Designing a Nanobody Against a Winged Helix Domain

The target is the winged helix DNA-binding domain-containing protein from Candidatus Marsarchaeota group 2.

Target sequence, numbered from 1: MSERVKIRLYILLTLYVYRELSFMGIYKILNGRFKLTKGRLDYHLKQLCQEGLLTYRKSFPFLDGSRVKYRITQKGIDEITEIRNMIEVHIGDFDNEH

Starting binder, a nanobody, also numbered straight through from 1: EVQLAESGGGLVEPGGSLRLSCAASGRISIPLLMGWGRQAPGKQRELVATIFIFGATYYVDSVKGRFTISRDNAKNTVYLQMNSLKPEDTAVYYCNAVALLEGGSLEESWGQGTQVTVSS

Folding the sequences together gives this model.
Amino acid sequence: MSERVKIRLYILLTLYVYRELSFMGIYKILNGRFKLTKGRLDYHLKQLCQEGLLTYRKSFPFLDGSRVKYRITQKGIDEITEIRNMIEVHIGDFDNEH
Amino acid sequence: EVQLAESGGGLVEPGGSLRLSCAASGRISIPLLMGWGRQAPGKQRELVATIFIFGATYYVDSVKGRFTISRDNAKNTVYLQMNSLKPEDTAVYYCNAVALLEGGSLEESWGQGTQVTVSS
Repeated sequence: MSERVKIRLYILLTLYVYRELSFMGIYKILNGRFKLTKGRLDYHLKQLCQEGLLTYRKSFPFLDGSRVKYRITQKGIDEITEIRNMIEVHIGDFDNEH
Repeated sequence: EVQLAESGGGLVEPGGSLRLSCAASGRISIPLLMGWGRQAPGKQRELVATIFIFGATYYVDSVKGRFTISRDNAKNTVYLQMNSLKPEDTAVYYCNAVALLEGGSLEESWGQGTQVTVSS
């Protein structure tokens, strides 16, 4: 299971649980695991929006430091269920390392 | 439906420790994420610790270095080790899980909560 697929899955799960987050909210949650640059996270978010897996709305930037809030779409939720087999294989690899 | 059963809450002195447990049951295919939220009186519920399917963890700043989340994938069980407890940690603690069910759906569930009281 590629790093790209892991990063995408974590973004989708994060927004599924937290409902709506700014760029910096997502970055703060993911940075400790993946050591993502902000540019790499921005790339993934743009790709996921372009694919219809996320949507966004603008917010008032002077209050939260971010103009854009992201949400997962139903298509994004479906993507999690569609990669079930890849998730199951990777769980086996992870359990062996612990 | 996923069922969550919390345990380990109680009354403890400041500086003390507690270990919360939560077992998930039901027709779970893949437990993608587990965690703990807490709600103090008059406050909104906040997620304080989260562990993802591949081991990444997240903590809110107020508990970093004091709380440790861990997971037993074979038992679908999550634990929260709470050390150096403070009166401001007093809250109802709720187990949280996001899972793929055997029927293919993605479900988020919350437990009924366990009271943690930190008081001198």

Every structure and every binding outcome described here was computed by a model; none was measured in a laboratory.

The first candidate carried three mutations to the starting design: Ser29 to Arg in the binder's first loop, Gly55 to Pro in its second and Gly104 to Met in its third. It was predicted to be a far weaker binder, so the starting design remained the running best. Ser29 had hydrogen-bonded to the target's Arg84 and Glu88, while the two glycines only grazed the target. The model settled on no binding arrangement for the candidate, so its new contacts cannot be read. Arginine at 29 would bring a positive charge close to the target's own Arg84, which may have contributed.

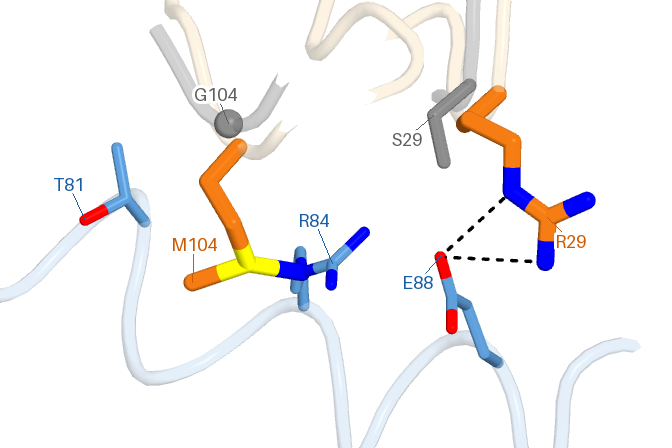
The Ser29 to Arg and Gly104 to Met mutations, with the old side chains in gray, the new ones in orange and the target's Thr81, Arg84 and Glu88 in blue. The close-ups each come from a single predicted structure, whose polar contacts are dashed; the discussion ignores those that don't recur across predictions.

The next candidate, again built on the starting design, combined Ile30 to Glu in the first loop with Phe52 to Gly and Phe54 to Val in the second. The model computed this set to be strongly unfavorable, and it was dropped. Ile30 had rested on the target's Ile87 and Glu88, Phe52 on Tyr10, Leu13 and Ile29, and Phe54 on Met1, Tyr10, His90 and Ile91. No dependable pose emerged for the candidate. A likely reason is the loss of hydrophobic surface, since two aromatic rings were replaced by much smaller groups.

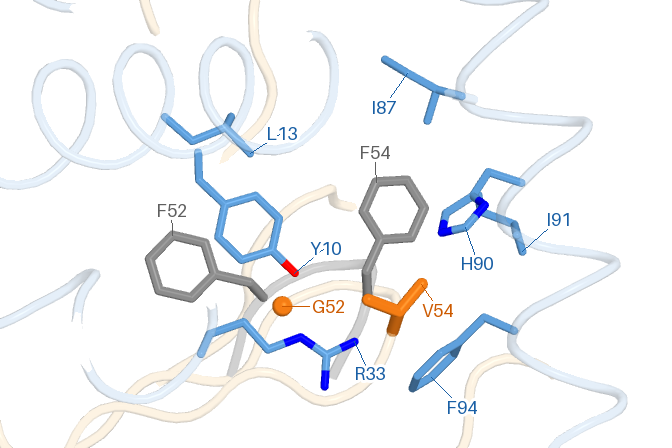
The Phe54 to Val and Phe52 to Gly mutations, laid onto the earlier design's pose, near the target's Tyr10, Leu13, Arg33, Ile87, His90, Ile91 and Phe94.

Ser29 to Gly, Ile30 to Trp and Leu106 to Val were then tried together on the starting design. This candidate was much less likely to bind, by the model, and the running best did not change. Glycine has no side chain with which to replace the serine's hydrogen bonds to Arg84 and Glu88. Leu106, in the third loop, had filled a hydrophobic patch formed by the target's Tyr16, Ile77 and Ile80, where valine offers less bulk. With no trustworthy pose, the share of each mutation, including the large tryptophan, stayed unknown.

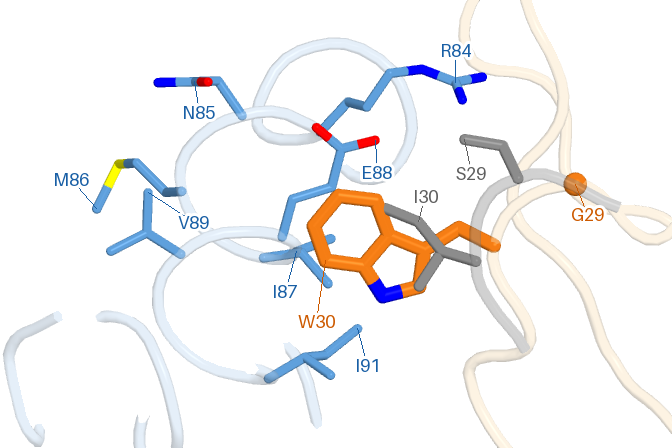
The Ile30 to Trp and Ser29 to Gly mutations, laid onto the earlier design's pose, near the target's Arg84, Asn85, Met86, Ile87, Glu88, Val89 and Ile91.

Another candidate from the starting design held Phe54 to Leu and Tyr58 to Ile in the second loop, and Leu100 to Tyr in the third. It was expected to be a far weaker binder and was set aside. Before the change, Tyr58 lay against the target's Lys28 and Ile29, and Leu100 against Thr81 and Arg84. Two aromatic side chains gave way to aliphatic ones, which may have cost contact area, but the model offered no firm pose in which to check this.

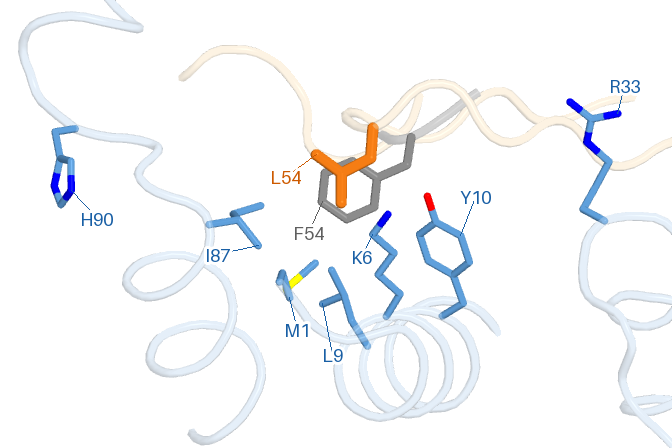
The Phe54 to Leu mutation near the target's Met1, Lys6, Leu9, Tyr10, Arg33, Ile87 and His90.

Three mutations in the third loop came next, still on the starting design: Gly104 to Asn, Ser105 to Thr and Glu107 to Ser. Together they were predicted to improve binding, and this candidate became the running best. Asn104 now lay against the target's Thr81, where glycine had made only slight contact. Residue 105 touched nothing steadily before or after, and residue 107 stayed at the fringe of Tyr16. The first loop shifted as well: Leu32 gained contact with Leu9 and Arg84, while Ile30 gave up Ile87 and Glu88 for a backbone hydrogen bond to Arg84. The asparagine side chain probably helped by adding contact, though it was not tested alone.

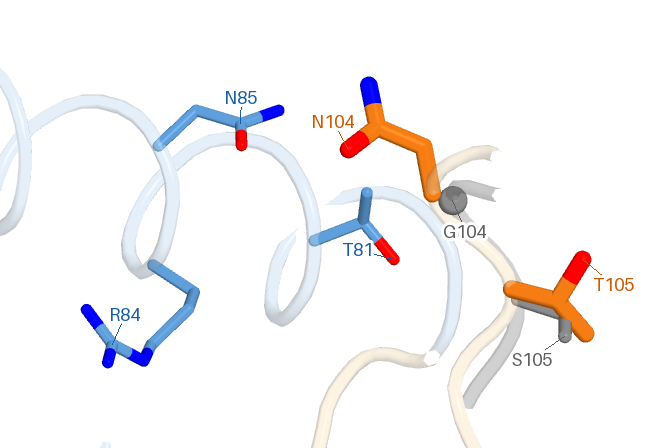
The Gly104 to Asn and Ser105 to Thr mutations near the target's Thr81, Arg84 and Asn85.

On that new running best, a candidate added Ala56 to Asp in the second loop, with Glu102 to Arg and Gly103 to Ser in the third. The combination was computed to be favorable and was carried forward. Ala56 had only packed against the target's Tyr10 and Arg33. Asp56 kept those contacts and added salt bridges to Lys6 and Arg33 and a hydrogen bond to Tyr10. A negative charge beside two positive ones is the likeliest source of the gain. Arg102 made only marginal contact with Arg84, and Ser103 made none that lasted.

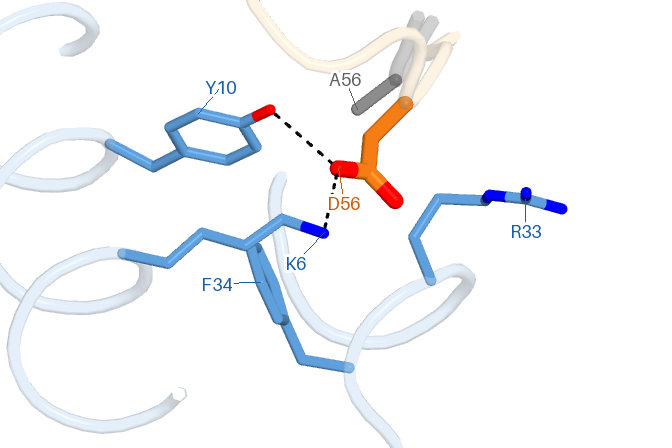
The Ala56 to Asp mutation near the target's Lys6, Tyr10, Arg33 and Phe34.

Phe52 to Asp, Phe54 to Leu and Asn96 to Met were then introduced into the running best. By the model, this candidate was far less likely to bind, and it was rejected. Phe52 had packed on the target's Tyr10 and Leu13; Phe54 had covered Met1, Lys6, Tyr10 and Ile87; Asn96, in the third loop, had only brushed Val17. Aspartate at 52 would set a charge against a largely hydrophobic surface, a plausible cause of trouble, although the model gave no reliable pose to confirm it.

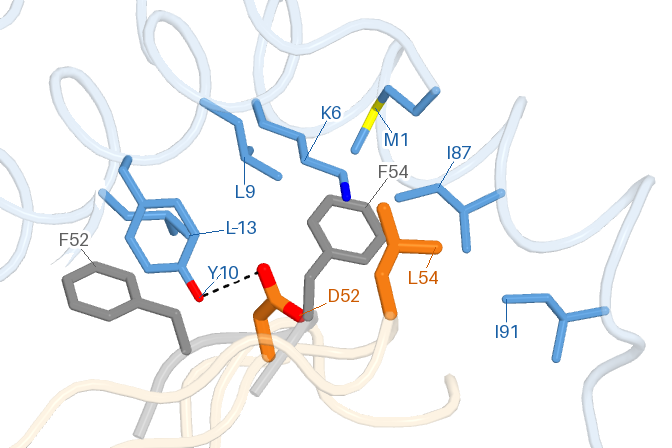
The Phe54 to Leu and Phe52 to Asp mutations near the target's Met1, Lys6, Leu9, Tyr10, Leu13, Ile87 and Ile91.

The following candidate joined Phe54 to Leu with two modest mutations, Thr57 to Ser and Ser107 to Asp. It was predicted to be harmful, and the running best stood. This time the pose could be read. Leu54 still met the target's Met1 and Lys6 but lost Tyr10 and Ile87, along with the backbone hydrogen bond to Tyr10. Residues 57 and 107 kept their faint contacts with Arg33 and Tyr16. The smaller, non-aromatic side chain at 54 is therefore the leading suspect, though not an isolated one.

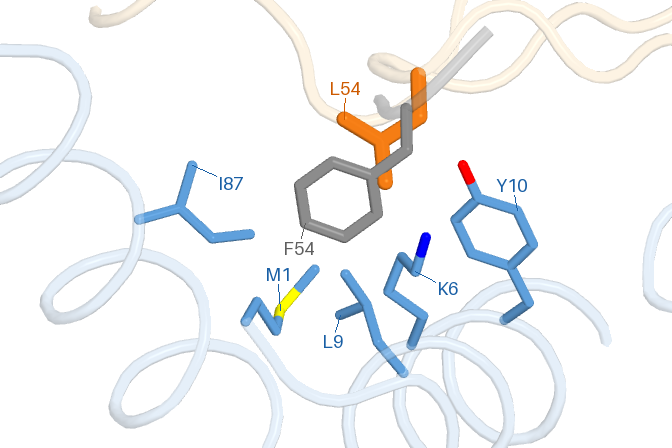
The Phe54 to Leu mutation near the target's Met1, Lys6, Leu9, Tyr10 and Ile87.

Ser29 to Tyr, Leu32 to Gln and Asn104 to Asp formed the next candidate. It was expected to be a much weaker binder than the running best, which was kept. Yet its contacts looked richer: Tyr29 packed on the target's Arg84 and Glu88, Gln32 on Leu13 and Arg84, and Asp104 formed a salt bridge with Arg84. The contacts do not explain the result. One possibility is that polar glutamine suits the hydrophobic neighborhood of Leu13 less well than leucine.

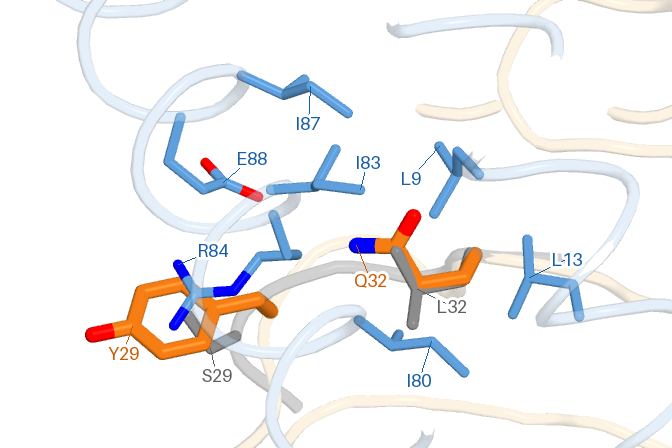
The Leu32 to Gln and Ser29 to Tyr mutations near the target's Leu9, Leu13, Ile80, Ile83, Arg84, Ile87 and Glu88.

A candidate with Leu101 to Ser, Ser103 to Arg and Asn104 to Asp, all in the third loop, was then compared with the same running best. It was predicted to be harmless, binding about as well, and it was not carried forward. The backbone of Leu101 had hydrogen-bonded to the target's Arg84, and Ser101 had no steady contact. Arg103 reached nothing lasting, and Asp104 merely skimmed Thr81 and Asn85. In this setting, then, the loss of the bond at 101 came without a net predicted cost.

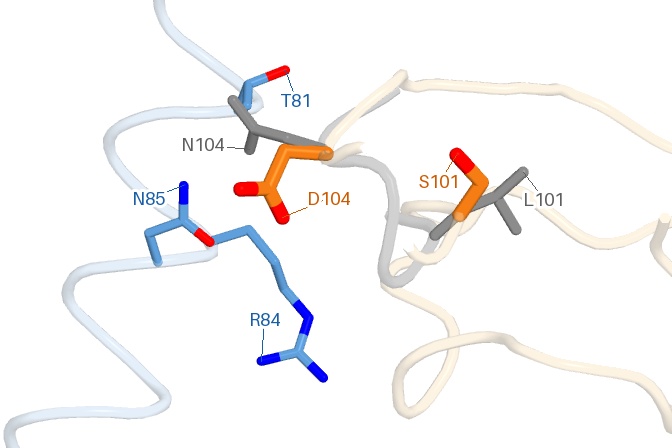
The Asn104 to Asp and Leu101 to Ser mutations near the target's Thr81, Arg84 and Asn85.

Pro31 to Ile in the first loop, Ile53 to Val in the second and Glu108 to Tyr in the third were tried next on the running best. The trio was predicted to be helpful, and it became the new running best. Glu108 had formed a salt bridge with the target's Arg19; Tyr108 gave that up and packed on Tyr16 and Val17 instead. Val53 settled on Ile91, Phe54 gained His90 and Ile91, and residue 31 had no steady contact either way. Added hydrophobic and aromatic contact probably outweighed the lost salt bridge, but the three mutations were not separated.

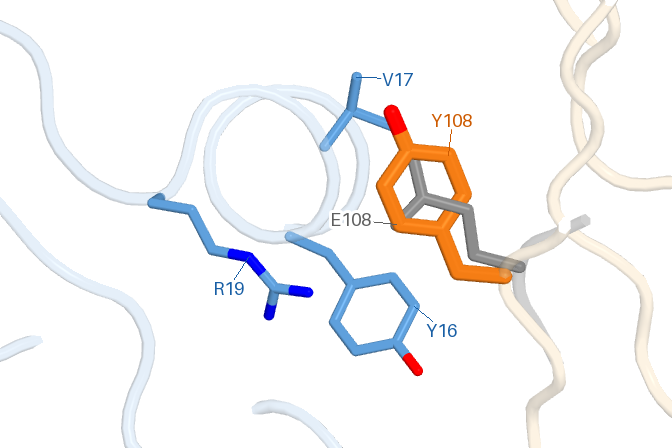
The Glu108 to Tyr mutation near the target's Tyr16, Val17 and Arg19.

On this updated design, a candidate combined Asp56 to Pro, Asn104 to Gly and Tyr108 to His. It was computed to be unfavorable, and the running best was retained. Pro56 still packed on the target's Tyr10 and Arg33 but lost the aspartate's salt bridge to Arg33 and hydrogen bond to Tyr10. Gly104 lost the asparagine's hydrogen bond to Arg84, while His108 stayed on Tyr16 and Val17. The missing polar contacts offer a reasonable explanation, shared between positions 56 and 104.

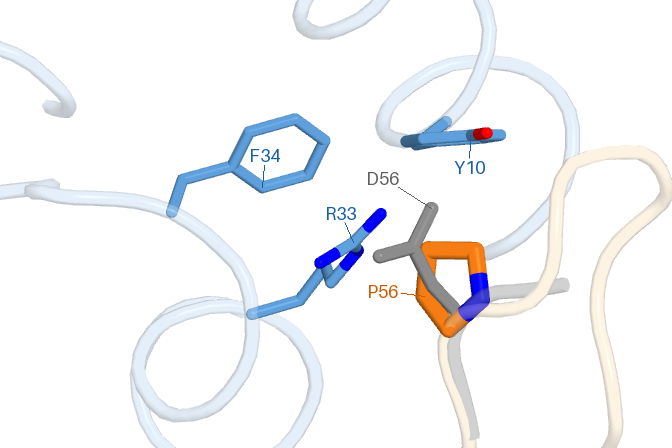
The Asp56 to Pro mutation near the target's Tyr10, Arg33 and Phe34.

Val53 to Leu, Gly55 to Asn and Leu100 to Met came together in another candidate. The model predicted that they would impair binding, so they were not kept. Leu53 moved from the target's Ile91 to Ile87, and Asn55 lost even the glancing touch that glycine had made with Tyr10. Met100 still packed on Thr81 and Arg84. Nearby, Ile30 and Phe54 both lost contact with Ile87, and Phe54 also lost His90. The larger side chains in the second loop may have disturbed their neighbors.

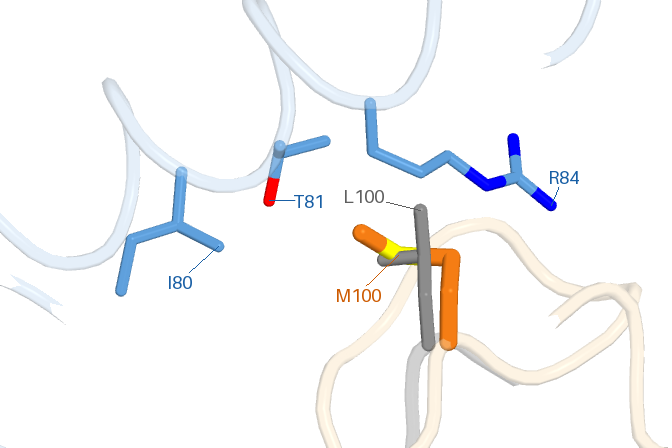
The Leu100 to Met mutation near the target's Ile80, Thr81 and Arg84.

The next candidate changed Ile30 to Val, Leu32 to Thr and Leu101 to Ile in the running best. It was expected to be a weaker binder and was discarded. Val30 left the target's Ile87 and Glu88 for Arg84, Thr32 held Leu13 but let go of Ile87, and residue 101 lost its backbone hydrogen bond to Arg84. Phe54 also came away from Ile91. Smaller side chains at 30 and 32 probably left the hydrophobic area around Ile87 less well covered.

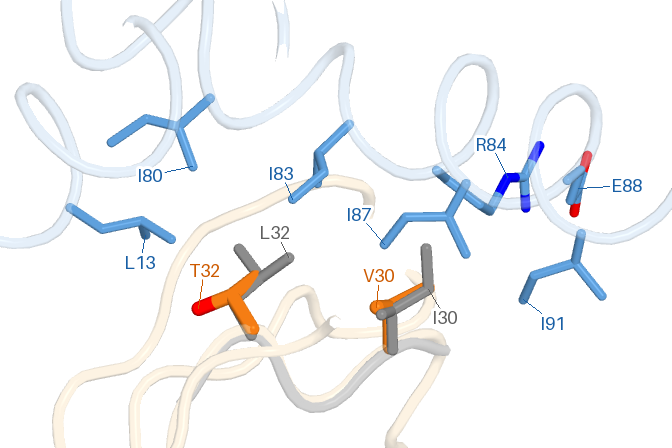
The Ile30 to Val and Leu32 to Thr mutations near the target's Leu13, Ile80, Ile83, Arg84, Ile87, Glu88 and Ile91.

Ser29 to Ala, Leu106 to Lys and Tyr108 to Arg were then placed on the running best. This candidate was predicted to be severely harmful, and it went no further. Alanine cannot make the side-chain hydrogen bond that Ser29 had made to the target's Arg84. Leu106 had sat among Tyr16, Ile77 and Ile80, and Tyr108 on Tyr16 and Val17. Putting positive charges at two mainly hydrophobic contacts is a likely reason for the drop, though no convincing pose was modelled.

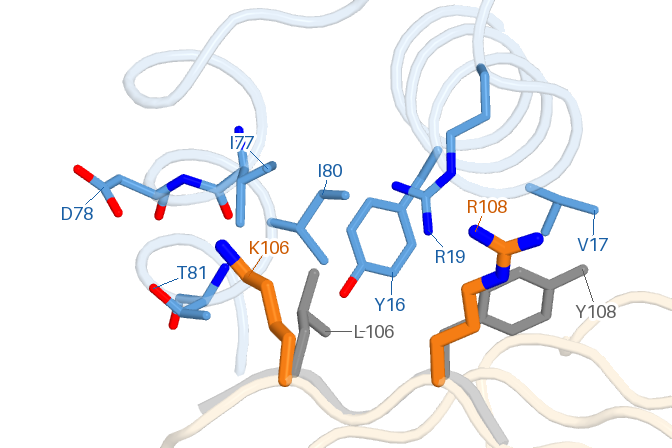
The Leu106 to Lys and Tyr108 to Arg mutations, laid onto the earlier design's pose, near the target's Tyr16, Val17, Arg19, Ile77, Asp78, Ile80 and Thr81.

Another candidate made Leu32 to Ile, Leu101 to Asp and Leu106 to Val. By the model it was much less likely to bind, and the running best held. Ile32 kept the target's Leu13 but lost Ile87, Asp101 lost the backbone hydrogen bond to Arg84, and Val106 lost Ile77 while keeping Tyr16 and Ile80. Phe54 gave up its backbone hydrogen bond to Tyr10 and its contact with Ile91. Valine's smaller size could account for the gap at Ile77, but the overall drop cannot be pinned on one mutation.

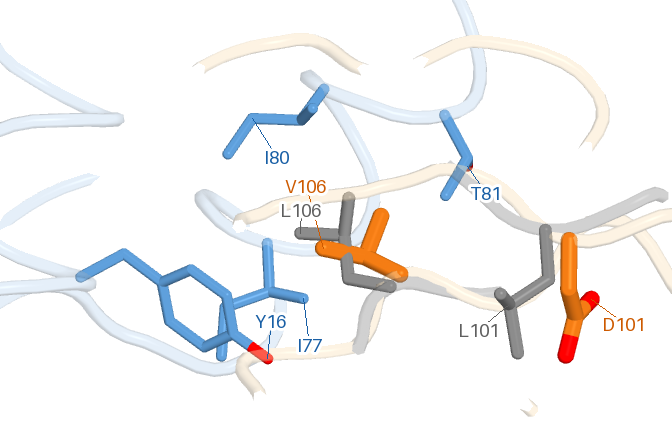
The Leu106 to Val and Leu101 to Asp mutations near the target's Tyr16, Ile77, Ile80 and Thr81.

Phe54 to Tyr, Leu100 to Tyr and Tyr108 to Val were tested together on the running best. The set was computed to be unfavorable and was not adopted. Tyr54 kept all of phenylalanine's packing, added the target's Phe94 and hydrogen-bonded through its side chain to the backbone of Ile87, but the backbone bond to Tyr10 was gone. Tyr100 bonded to the backbone of Ile80 and exchanged Thr81 for Ile80 and Ile87. Val108 still met Tyr16 and Val17. These mostly fuller contacts do not account for the weaker prediction.

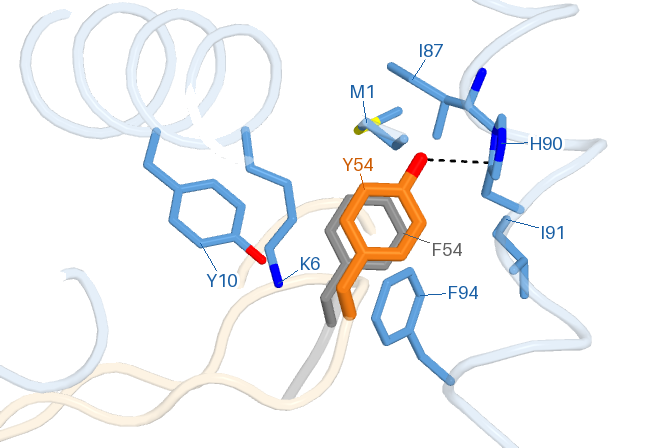
The Phe54 to Tyr mutation near the target's Met1, Lys6, Tyr10, Ile87, His90, Ile91 and Phe94.

Leu32 to Met, Phe54 to Ser and Leu101 to Asp made up the following candidate. It was expected to be a far weaker binder than the running best, which stayed in place. Ser54 kept only a hydrogen bond to the target's Tyr10, losing all the packing that phenylalanine had spread over six target residues. Met32 held Leu13 and added Leu9 and Arg84 but lost Ile87, and Asp101 made no steady contact. The small, polar serine is a likely major cause, though it was not tested alone.

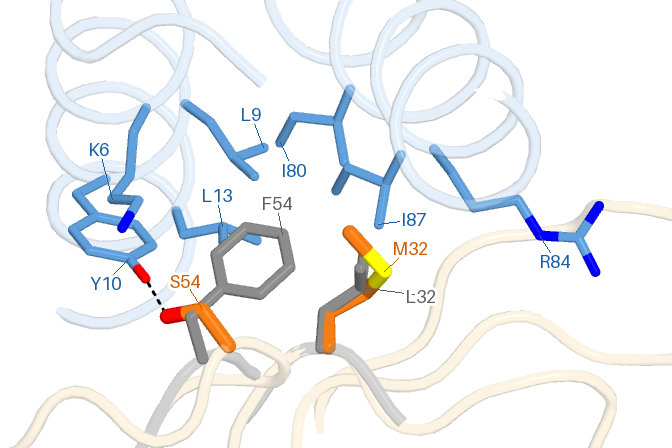
The Phe54 to Ser and Leu32 to Met mutations near the target's Lys6, Leu9, Tyr10, Leu13, Ile80, Arg84 and Ile87.

A candidate with Leu32 to Tyr, Asp56 to Gln and Asn104 to Ser was also compared with the running best. It was predicted to impair binding badly and was not kept. Tyr32 gained packing on the target's Leu9 and Ile80 and a hydrogen bond to the backbone of Ile80. Gln56 bonded to the backbone of Leu30 but lost the salt bridge to Arg33, and Ser104 kept its hydrogen bond to Arg84. Phe54 lost His90 and Ile91. Uncharged glutamine cannot replace aspartate's salt bridge, which may explain part of the drop.

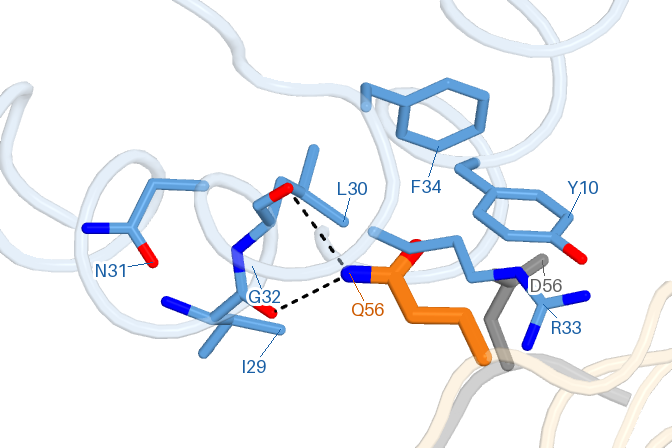
The Asp56 to Gln mutation near the target's Tyr10, Ile29, Leu30, Asn31, Gly32, Arg33 and Phe34.

The best design overall was the one that brought in Ile31, Val53 and Tyr108 on top of the two earlier sets of accepted mutations. It was predicted to be a far stronger binder than the starting design, with a confidently modelled interface.

Final design: EVQLAESGGGLVEPGGSLRLSCAASGRISIILLMGWGRQAPGKQRELVATIFVFGDTYYVDSVKGRFTISRDNAKNTVYLQMNSLKPEDTAVYYCNAVALLRSNTLSYSWGQGTQVTVSS

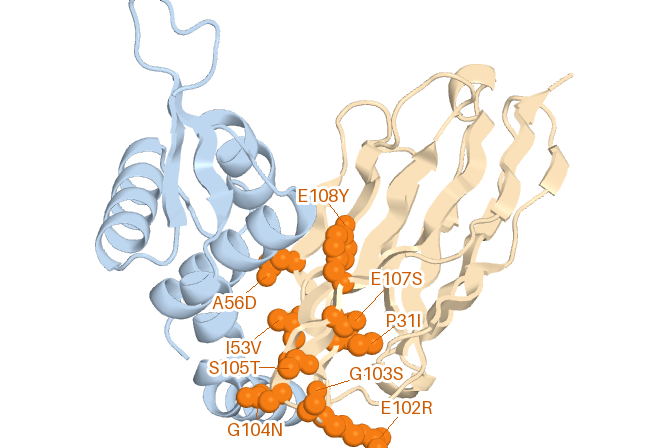
The whole final complex, with the target in pale blue, the binder in pale orange and the side chains that differ from the start as orange spheres.

Taken together, the predictions favor a binder that covers this target's hydrophobic helical surface and places a few polar groups at its charged edges. Phenylalanine at binder position 54 appears central, reaching the target's Met1, Lys6, Tyr10, Ile87, His90 and Ile91; leucine, valine, serine and tyrosine all appeared in weaker candidates, always in company. Phe52 belongs to the same surface, and neither glycine nor aspartate was favored there. Ile30 and Leu32 are best kept as they are: every replacement tried came in a weaker candidate, even when contacts increased. Leu106 suits the pocket of Tyr16, Ile77 and Ile80, where valine and lysine both accompanied large predicted losses. Tyr108 fits beside Tyr16 and Val17, and histidine, valine and arginine did not improve on it.

Among polar positions, Asp56 is the clearest match, its negative charge facing Arg33 and, in one model, Lys6. Ser29 and Asn104 can both hydrogen-bond to Arg84. No replacement at 29 was favored, whereas aspartate at 104 appeared in both a neutral candidate and a much weaker one. Leu33, Leu47 and Val98 also make hydrophobic contacts, but they were never varied, so their importance is only inferred.

What the predictions advise against is shrinking the aromatic residues at 52 and 54, placing charge in the hydrophobic patches, and giving up the acid at 56. They also caution against counting contacts alone, since several candidates with added contacts were still predicted to bind less well. Because the mutations were tested in threes, these lessons remain tentative for any single position.